Substitutions in an antibody Fv against a transcriptional antiterminator

The target is a transcriptional antiterminator from Xanthomonadaceae: MSRPYVPINCEFHDVLETVAVQRRTVPMVIEEDGSEHALHARIVDITAHDGVETMRLDDGRIVRLDAIVSVDGVHRDAFPPTCEISSL

The starting Fv, with its heavy chain (HC) and light chain (LC) each numbered sequentially: VH: EVQLVQSGAEVKKPGESLKISCKGSGYTFKYDRVGWVRQMPGKGLEWMGIINPYIGFTRYSPSFQGQVTISADKSISTAYLQWSSLKASDTAMYYCARNDYDEETGKLTSYWGQGTLVTVSS VL: QSVLTQPPSVSGAPGQRVTISCTGSSSNIGAGNSVHWYQQLPGTAPKLLIYGNNKRPSGVPDRFSGSKSGTSASLAITGLQSEDEADYYCQSRDSSLRTSVFGGGTKLTVL

Folding the sequences together gives this model.
Amino acid sequence: MSRPYVPINCEFHDVLETVAVQRRTVPMVIEEDGSEHALHARIVDITAHDGVETMRLDDGRIVRLDAIVSVDGVHRDAFPPTCEISSL
Amino acid sequence: EVQLVQSGAEVKKPGESLKISCKGSGYTFKYDRVGWVRQMPGKGLEWMGIINPYIGFTRYSPSFQGQVTISADKSISTAYLQWSSLKASDTAMYYCARNDYDEETGKLTSYWGQGTLVTVSS
Amino acid sequence: QSVLTQPPSVSGAPGQRVTISCTGSSSNIGAGNSVHWYQQLPGTAPKLLIYGNNKRPSGVPDRFSGSKSGTSASLAITGLQSEDEADYYCQSRDSSLRTSVFGGGTKLTVL
């Protein structure tokens, strides 16, 4: 019963890439099974498979990018719903 | 009124360096990516790369990685495209562009600079 | 070649309908990424024509429309006019490359 993947906004994607490159352990909130979960983790990698973008955390979790509520205090919903709108 | 104004046309020789600019004005948008697009004479549009100067993010098309440098000075709302050693094959029109999304109306506006023609010849 | 494939040219008579295809893959259009379309009149900078697959910016007449299905997108122009003679480019994001990509462009000729 997983929902279809919805690409995230490009500026929010930039935030994730920046945090990953900086190799920082940061506060984040993710959605799992209808519930929000706060944690501290480092983004190890960001990849895409069959159009679904995910991040891998240092604790081994694989998180869909559209399941992120916030990373490093930056909320996903502070941006328009899709990357394509702000993309060039 | 929102504008992207690019630096003027350049005539250069192979091996010379060059830095061209794209200055934004008239906007206070929360989405601040600036993209660079190359168009070789008689050819199509090629996406070169993008910069988000507020978070320090830059990404290049694989074809341009290591061939150019994209940078910005956010204090003067200016993005840059730079070559350390120009080749004749760098002869092209170069555009900067950005998209601006208005969440209240749901409308997107695309802003393009007027282009900077770079000619590299012996 | 281009990550997004467009026919090099299309033509039509005034008043007719033409379509321009944009074929991608599971890593771009098929990843759920939107398609934008740009019109470039001779000697001018590109102009946004369609964004978010099927939305028109202010000032673009409703005879221009876009659609997306699977890994492909299409631009349709009805009521073809001589001023529509231009180059047309599709654009999307490629999630594997994590870059934007343009189609190779389509020259529209009005007969």

All structures and binding changes here come from computed predictions of each variant's interface, not from measurements.

Suppose HC L108N and LC T99I are introduced into the starting design, our first baseline. HC L108, in CDR-H3, rests against target I85, while LC T99, in CDR-L3, has no consistent target contact. What happens to binding?

Result: It probably weakens, so the baseline stays. HC N108 still lies against target I85, and LC I99 gains no partner. The contacts do not explain the decline, and neither substitution can be blamed alone.

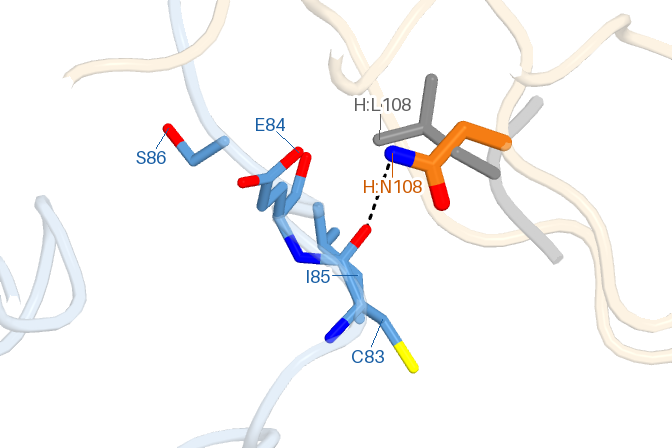
HC L108N, with the old side chain gray, the new one orange, and target C83, E84, I85 and S86 blue. Throughout, dashed lines are the polar contacts of just the one model drawn; the description keeps to bonds found in a majority of the models.

HC Y101, in CDR-H3, sits against target P80 and I85. Up, down or flat: how does HC Y101N affect predicted binding?

Result: Down, and tyrosine stays. The asparagine only grazes target P80 and loses I85, while contacts around target L88 rearrange. A small polar amide probably cannot replace the broad surface that an aromatic ring offers these nonpolar residues.

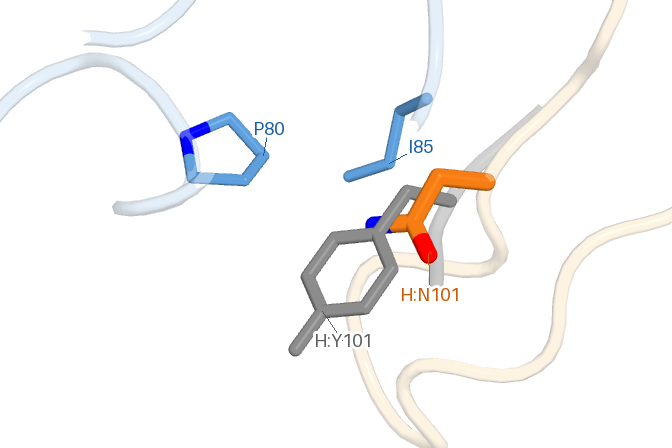
HC Y101N with target P80 and I85.

HC E103, in CDR-H3, brushes target A78, F79 and P80, and LC N33, in CDR-L1, just reaches target P7. In which direction, if any, does binding move with HC E103M plus LC N33F?

Result: Downward: predicted binding deteriorates, and neither is kept. The methionine settles against target F79 and P80, and the phenylalanine against target P7. However, LC R93 loses its hydrogen bond to target H13 and its salt bridge to target E53, which may outweigh the added packing.

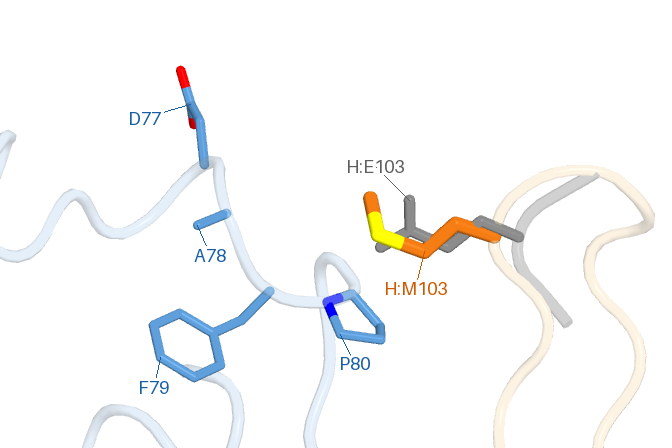
HC E103M with target D77, A78, F79 and P80.

Gain, loss or no change from HC K107Q with LC N33E? HC K107, in CDR-H3, has no regular target partner, and LC N33 lightly touches target P7.

Result: A large predicted loss, so the baseline holds. Neither new side chain engages the target. LC R98 adds packing with target I46, but HC W47 loses its hold on target L88, and LC Q91 stops packing there. Both substitutions make the binder more negative, which may suit this acidic target poorly.

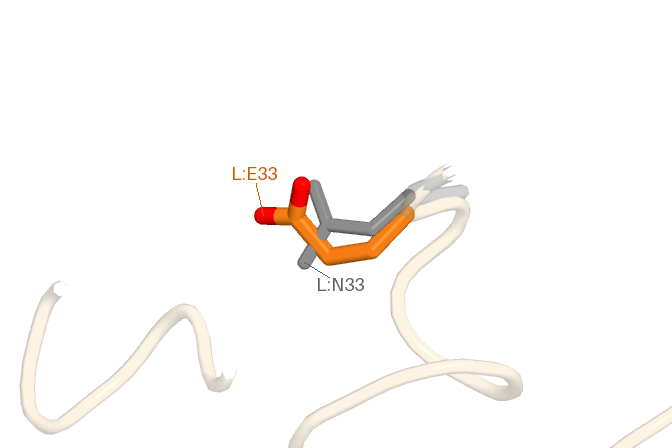
LC N33E, with the old binder laid onto the new pose and no target residue close enough to draw.

LC R93, in CDR-L3, hydrogen-bonds to target H13, lies against target H13 and C83, and forms a salt bridge with target E53. What's the verdict on LC R93P?

Result: Unfavourable, with far weaker predicted binding, so arginine stays. The variant cannot be placed reliably on the target, leaving its contacts unknown. Proline offers neither charge nor a hydrogen-bond donor, and its ring may also distort the loop.

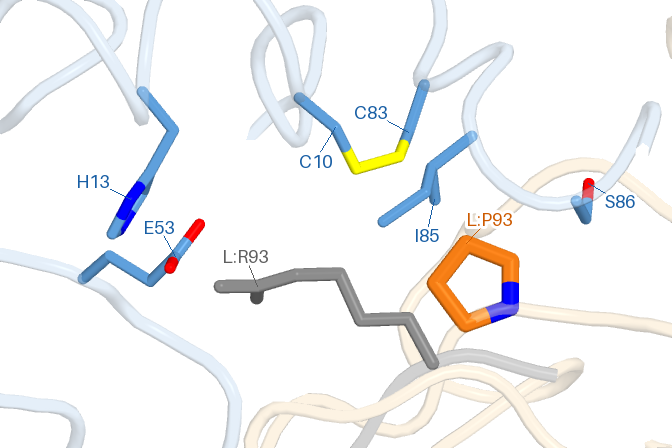
LC R93P with target residues including H13, E53 and C83.

Suppose the binder receives HC N99S and LC G32D. HC N99, in CDR-H3, hydrogen-bonds to the backbone of target S87, and LC G32, in CDR-L1, skims target P7. How does binding respond?

Result: It probably weakens greatly, and the pair is dropped. No dependable complex emerges. Serine may be too short for the backbone bond, or aspartate may bring unwelcome bulk and charge, but this design cannot separate the two.

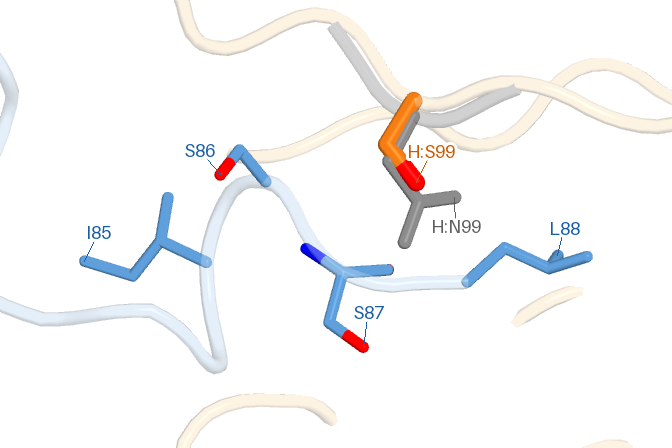
HC N99S laid onto the baseline pose, with target I85, S86, S87 and L88.

At the base of CDR-H3, HC A97 touches target L88, close to the bond between HC N99 and target S87. Does HC A97P with HC N99D send binding up, send it down or leave it flat?

Result: Far down in the prediction, so the baseline stands. The bound arrangement is uncertain. Proline could disturb the strand leading into the loop, and aspartate lacks asparagine's side-chain hydrogen-bond donor. Either might unsettle the site that holds the target's tail.

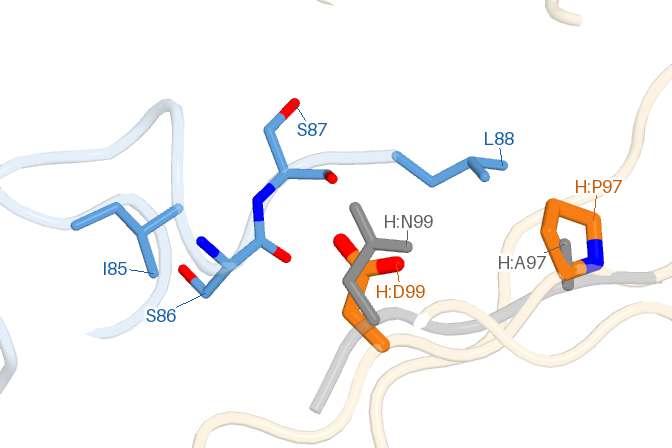
HC A97P and HC N99D laid onto the baseline pose, with target I85 through L88.

HC Y54, in CDR-H2, makes no lasting contact with the target. Which way, if any, does HC Y54F move binding?

Result: Steeply downward, as computed, and tyrosine is retained. Only a hydroxyl group is removed, yet the binder's placement becomes unreliable. The baseline's contacts offer no explanation.

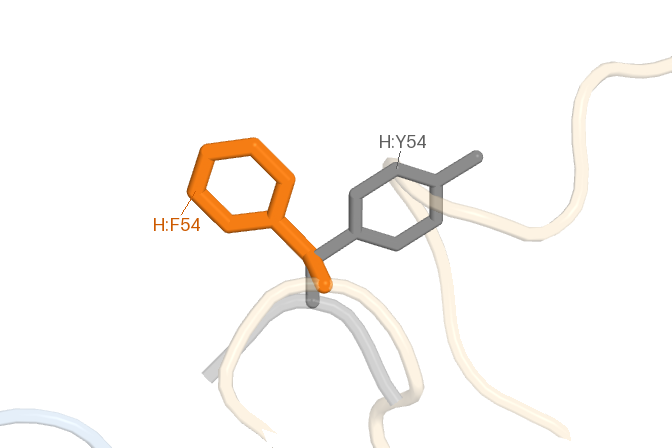
HC Y54F laid onto the baseline pose, with no target residue close enough to draw.

HC I55, in CDR-H2, leans on D14 and V15 in a target helix, while HC G106, in CDR-H3, has no stable contact. Gain, loss or no change from HC I55L with HC G106N?

Result: A predicted gain, and both enter the baseline. HC L55 meets the same two residues, and HC N106 has no regular partner. HC W47 loses its backbone bond to target L88, and LC H36 its packing with target E84. Leucine may fit the helix better, or asparagine may restrain the loop, but neither is tested alone.

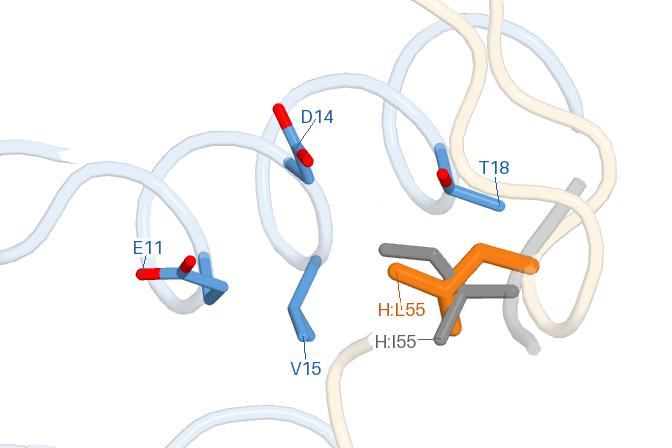
HC I55L with target E11, D14, V15 and T18.

What's the verdict on HC L55H with HC E103M? In this baseline, HC L55 covers target D14 and V15, and HC E103 rests on target P80.

Result: Strongly unfavourable for predicted binding, and neither is adopted. The complex is too uncertain to assign contacts. A polar histidine ring may suit target V15 less well than an aliphatic side chain, although HC E103M also appears in an earlier losing pair and could contribute.

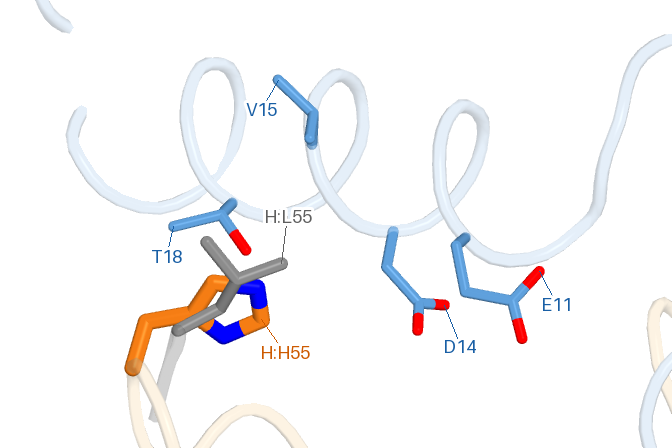
HC L55H laid onto the baseline pose, with target E11, D14, V15 and T18.

Suppose LC R93F is introduced, replacing the arginine that still bonds with target H13 and E53. What becomes of binding?

Result: It is expected to weaken sharply, so the baseline is unchanged. No trustworthy placement is found. Phenylalanine is large but can make neither the salt bridge nor the hydrogen bond, suggesting that bulk alone is not enough here.

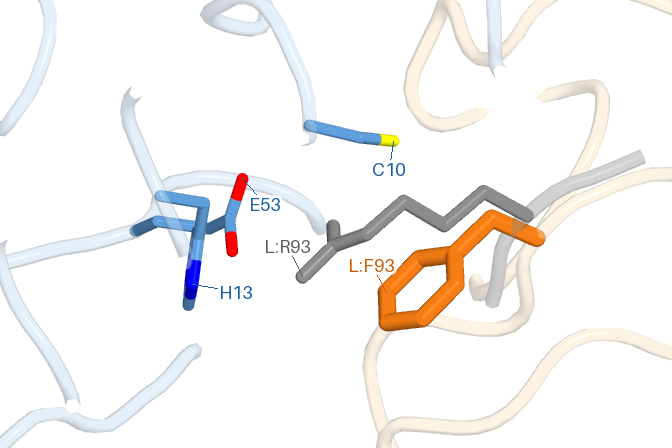
LC R93F laid onto the baseline pose, with target C10, H13 and E53.

Up, down or flat for HC L55I with LC R93Y? The leucine contacts target D14 and V15, and the arginine pairs with target H13 and E53.

Result: Predicted binding goes far down, and both are discarded. Again the binding geometry is unresolved. Isoleucine is accommodated in the starting design, so suspicion falls mainly on tyrosine. It can donate a hydrogen bond but, like proline and phenylalanine, has no positive charge for target E53.

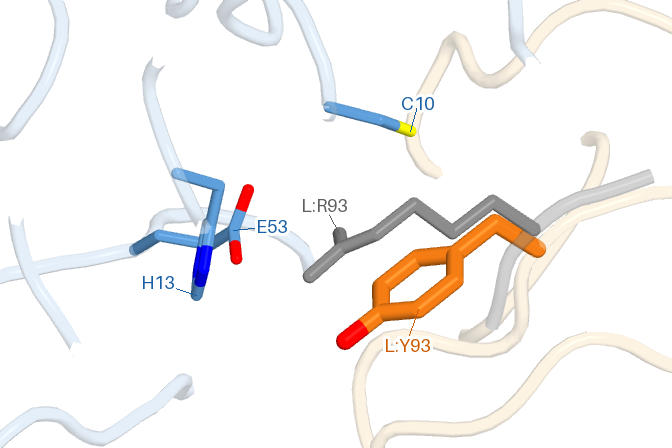
LC R93Y laid onto the baseline pose, with target C10, H13 and E53.

HC L108 makes only glancing contact with target I85 in the present baseline. What is the direction of any binding change with HC L108H?

Result: Downward: modelled binding deteriorates, and the substitution is set aside. Histidine packs against target I85, HC N99 gains packing and a backbone bond there, and HC R33 bonds to the backbone of target S86. These additions do not explain the decline; more contacts need not mean a better design.

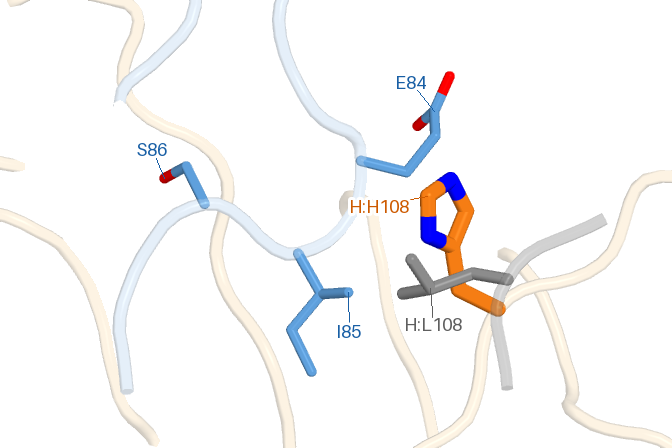
HC L108H with target E84, I85 and S86.

LC K55, in CDR-L2, forms a salt bridge with target E84. Gain, loss or no change from LC K55T?

Result: Essentially no predicted change, and the baseline keeps lysine. Threonine has no lasting target contact, while LC H36 regains its packing with target E84. Either the salt bridge contributes little or that packing compensates.

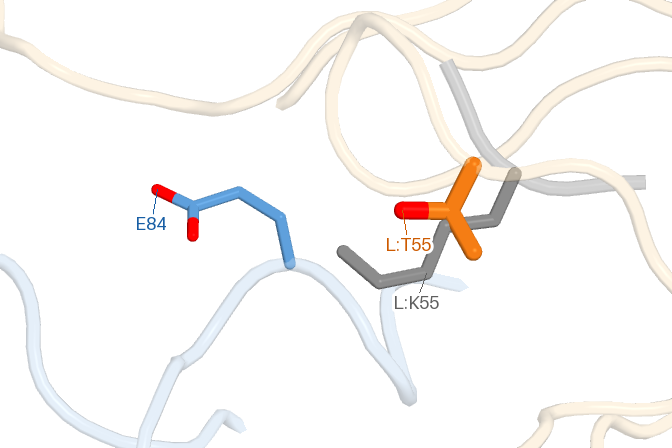
LC K55T with target E84.

HC F29, in CDR-H1, does not consistently touch the target. What's the verdict on HC F29S?

Result: Favourable: predicted binding improves, and HC F29S joins the baseline. Serine has no target partner either, but nearby HC Y31 now lies against target V15. Removing the bulky ring may let the loop settle differently on the helix.

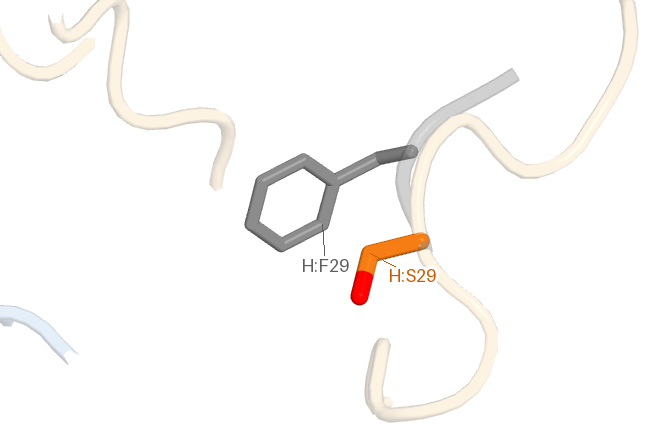
HC F29S, with no target residue close enough to draw.

Suppose HC D102S and HC L108N are made together in CDR-H3. HC D102 has no persistent contact, and HC L108 now sits against target I85. What happens to binding?

Result: It likely improves, and both are carried forward. HC S102 gains no partner and HC N108 still meets target I85, so the contacts reveal no cause. Removing a negative charge may help against an acidic target. HC L108N also occurs in a losing pair, but with a different partner and baseline, so its own effect remains unknown.

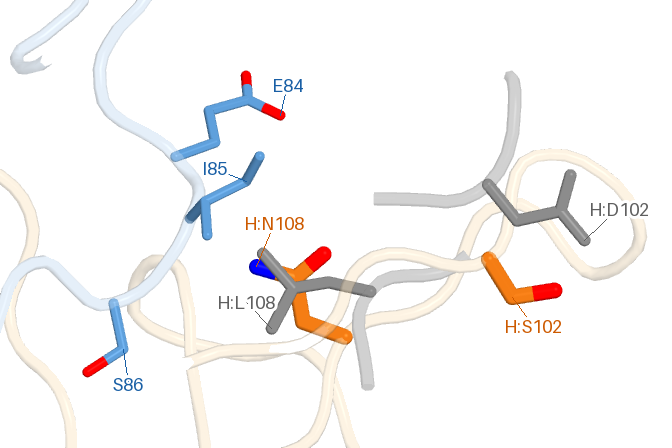
HC D102S and HC L108N with target E84, I85 and S86.

HC R33, in CDR-H1, makes a salt bridge with target D14. Is binding up, down or flat with HC R33W?

Result: Far down, by prediction, so arginine remains. The variant has no well-defined position on the target. Tryptophan cannot supply the charge, and its rigid rings may crowd the helix.

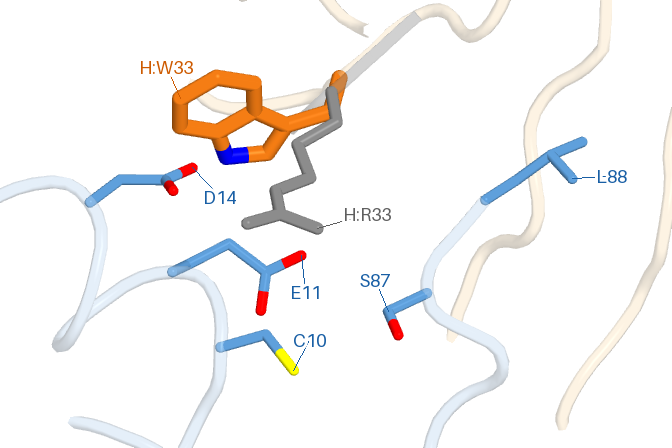
HC R33W laid onto the baseline pose, with target C10, E11, D14, S87 and L88.

For HC R33K, which replaces that same partner of target D14 with lysine, which way does binding move, if at all?

Result: Sharply downward in the prediction, and the baseline stays. Lysine forms salt bridges with target E11 and D14, and HC K30 gains contact with target F79. However, HC Y31 loses target V15 and F79, and HC N52 loses its hydrogen bond to target D14. Charge alone seems insufficient: arginine's reach and flat guanidinium group may organise the neighbouring contacts.

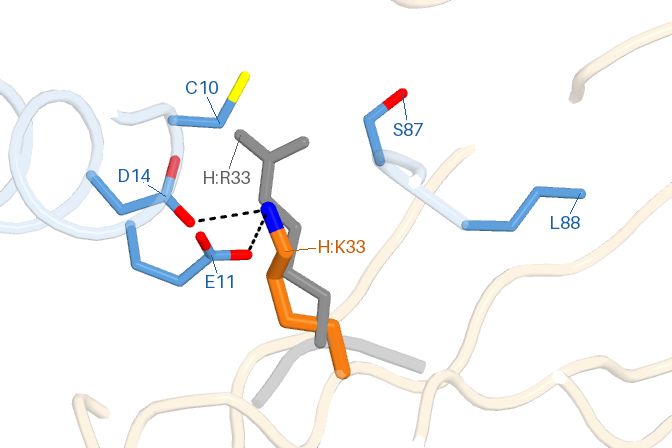
HC R33K with target C10, E11, D14, S87 and L88.

The best design carries HC F29S, I55L, D102S, G106N and L108N, has a confidently modelled interface, and is predicted to bind far better than the start: VH: EVQLVQSGAEVKKPGESLKISCKGSGYTSKYDRVGWVRQMPGKGLEWMGIINPYLGFTRYSPSFQGQVTISADKSISTAYLQWSSLKASDTAMYYCARNDYSEETNKNTSYWGQGTLVTVSS VL: QSVLTQPPSVSGAPGQRVTISCTGSSSNIGAGNSVHWYQQLPGTAPKLLIYGNNKRPSGVPDRFSGSKSGTSASLAITGLQSEDEADYYCQSRDSSLRTSVFGGGTKLTVL

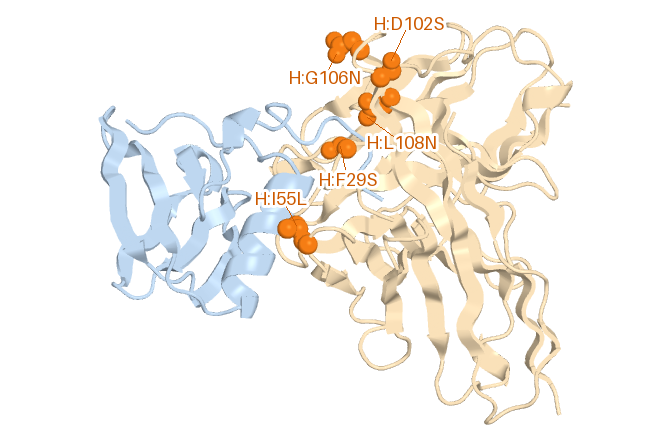
The whole final complex, with the target pale blue, the binder pale orange and the side chains that differ from the start as orange spheres.

Against this target, the predictions favour arginines facing acidic residues. The clearest cases are HC R33 at target D14, where even lysine falls far short, and LC R93 at target E53 and H13. HC R59 and LC R98 pair with target E17 but are untested, while the bridge from LC K55 to target E84 appears dispensable.

They also favour an aliphatic side chain at HC 55 against target D14 and V15, and tyrosine over a small amide at HC 101 against target I85. In the final model, HC Y31 and F57 add aromatic packing along the helix. HC N99 bonds to the backbone of the target's tail, and HC W47, A97 and W112 join LC F102 in a nonpolar pocket for target L88. Residues without direct contacts matter too, with serine preferred to phenylalanine at HC 29 and tyrosine to phenylalanine at HC 54.

The predictions argue against replacing either tested arginine, disturbing the pocket around the tail, or adding packing at the expense of existing polar bonds. New acidic residues also look risky: every design that adds one has far weaker predicted binding, although each carries a second substitution.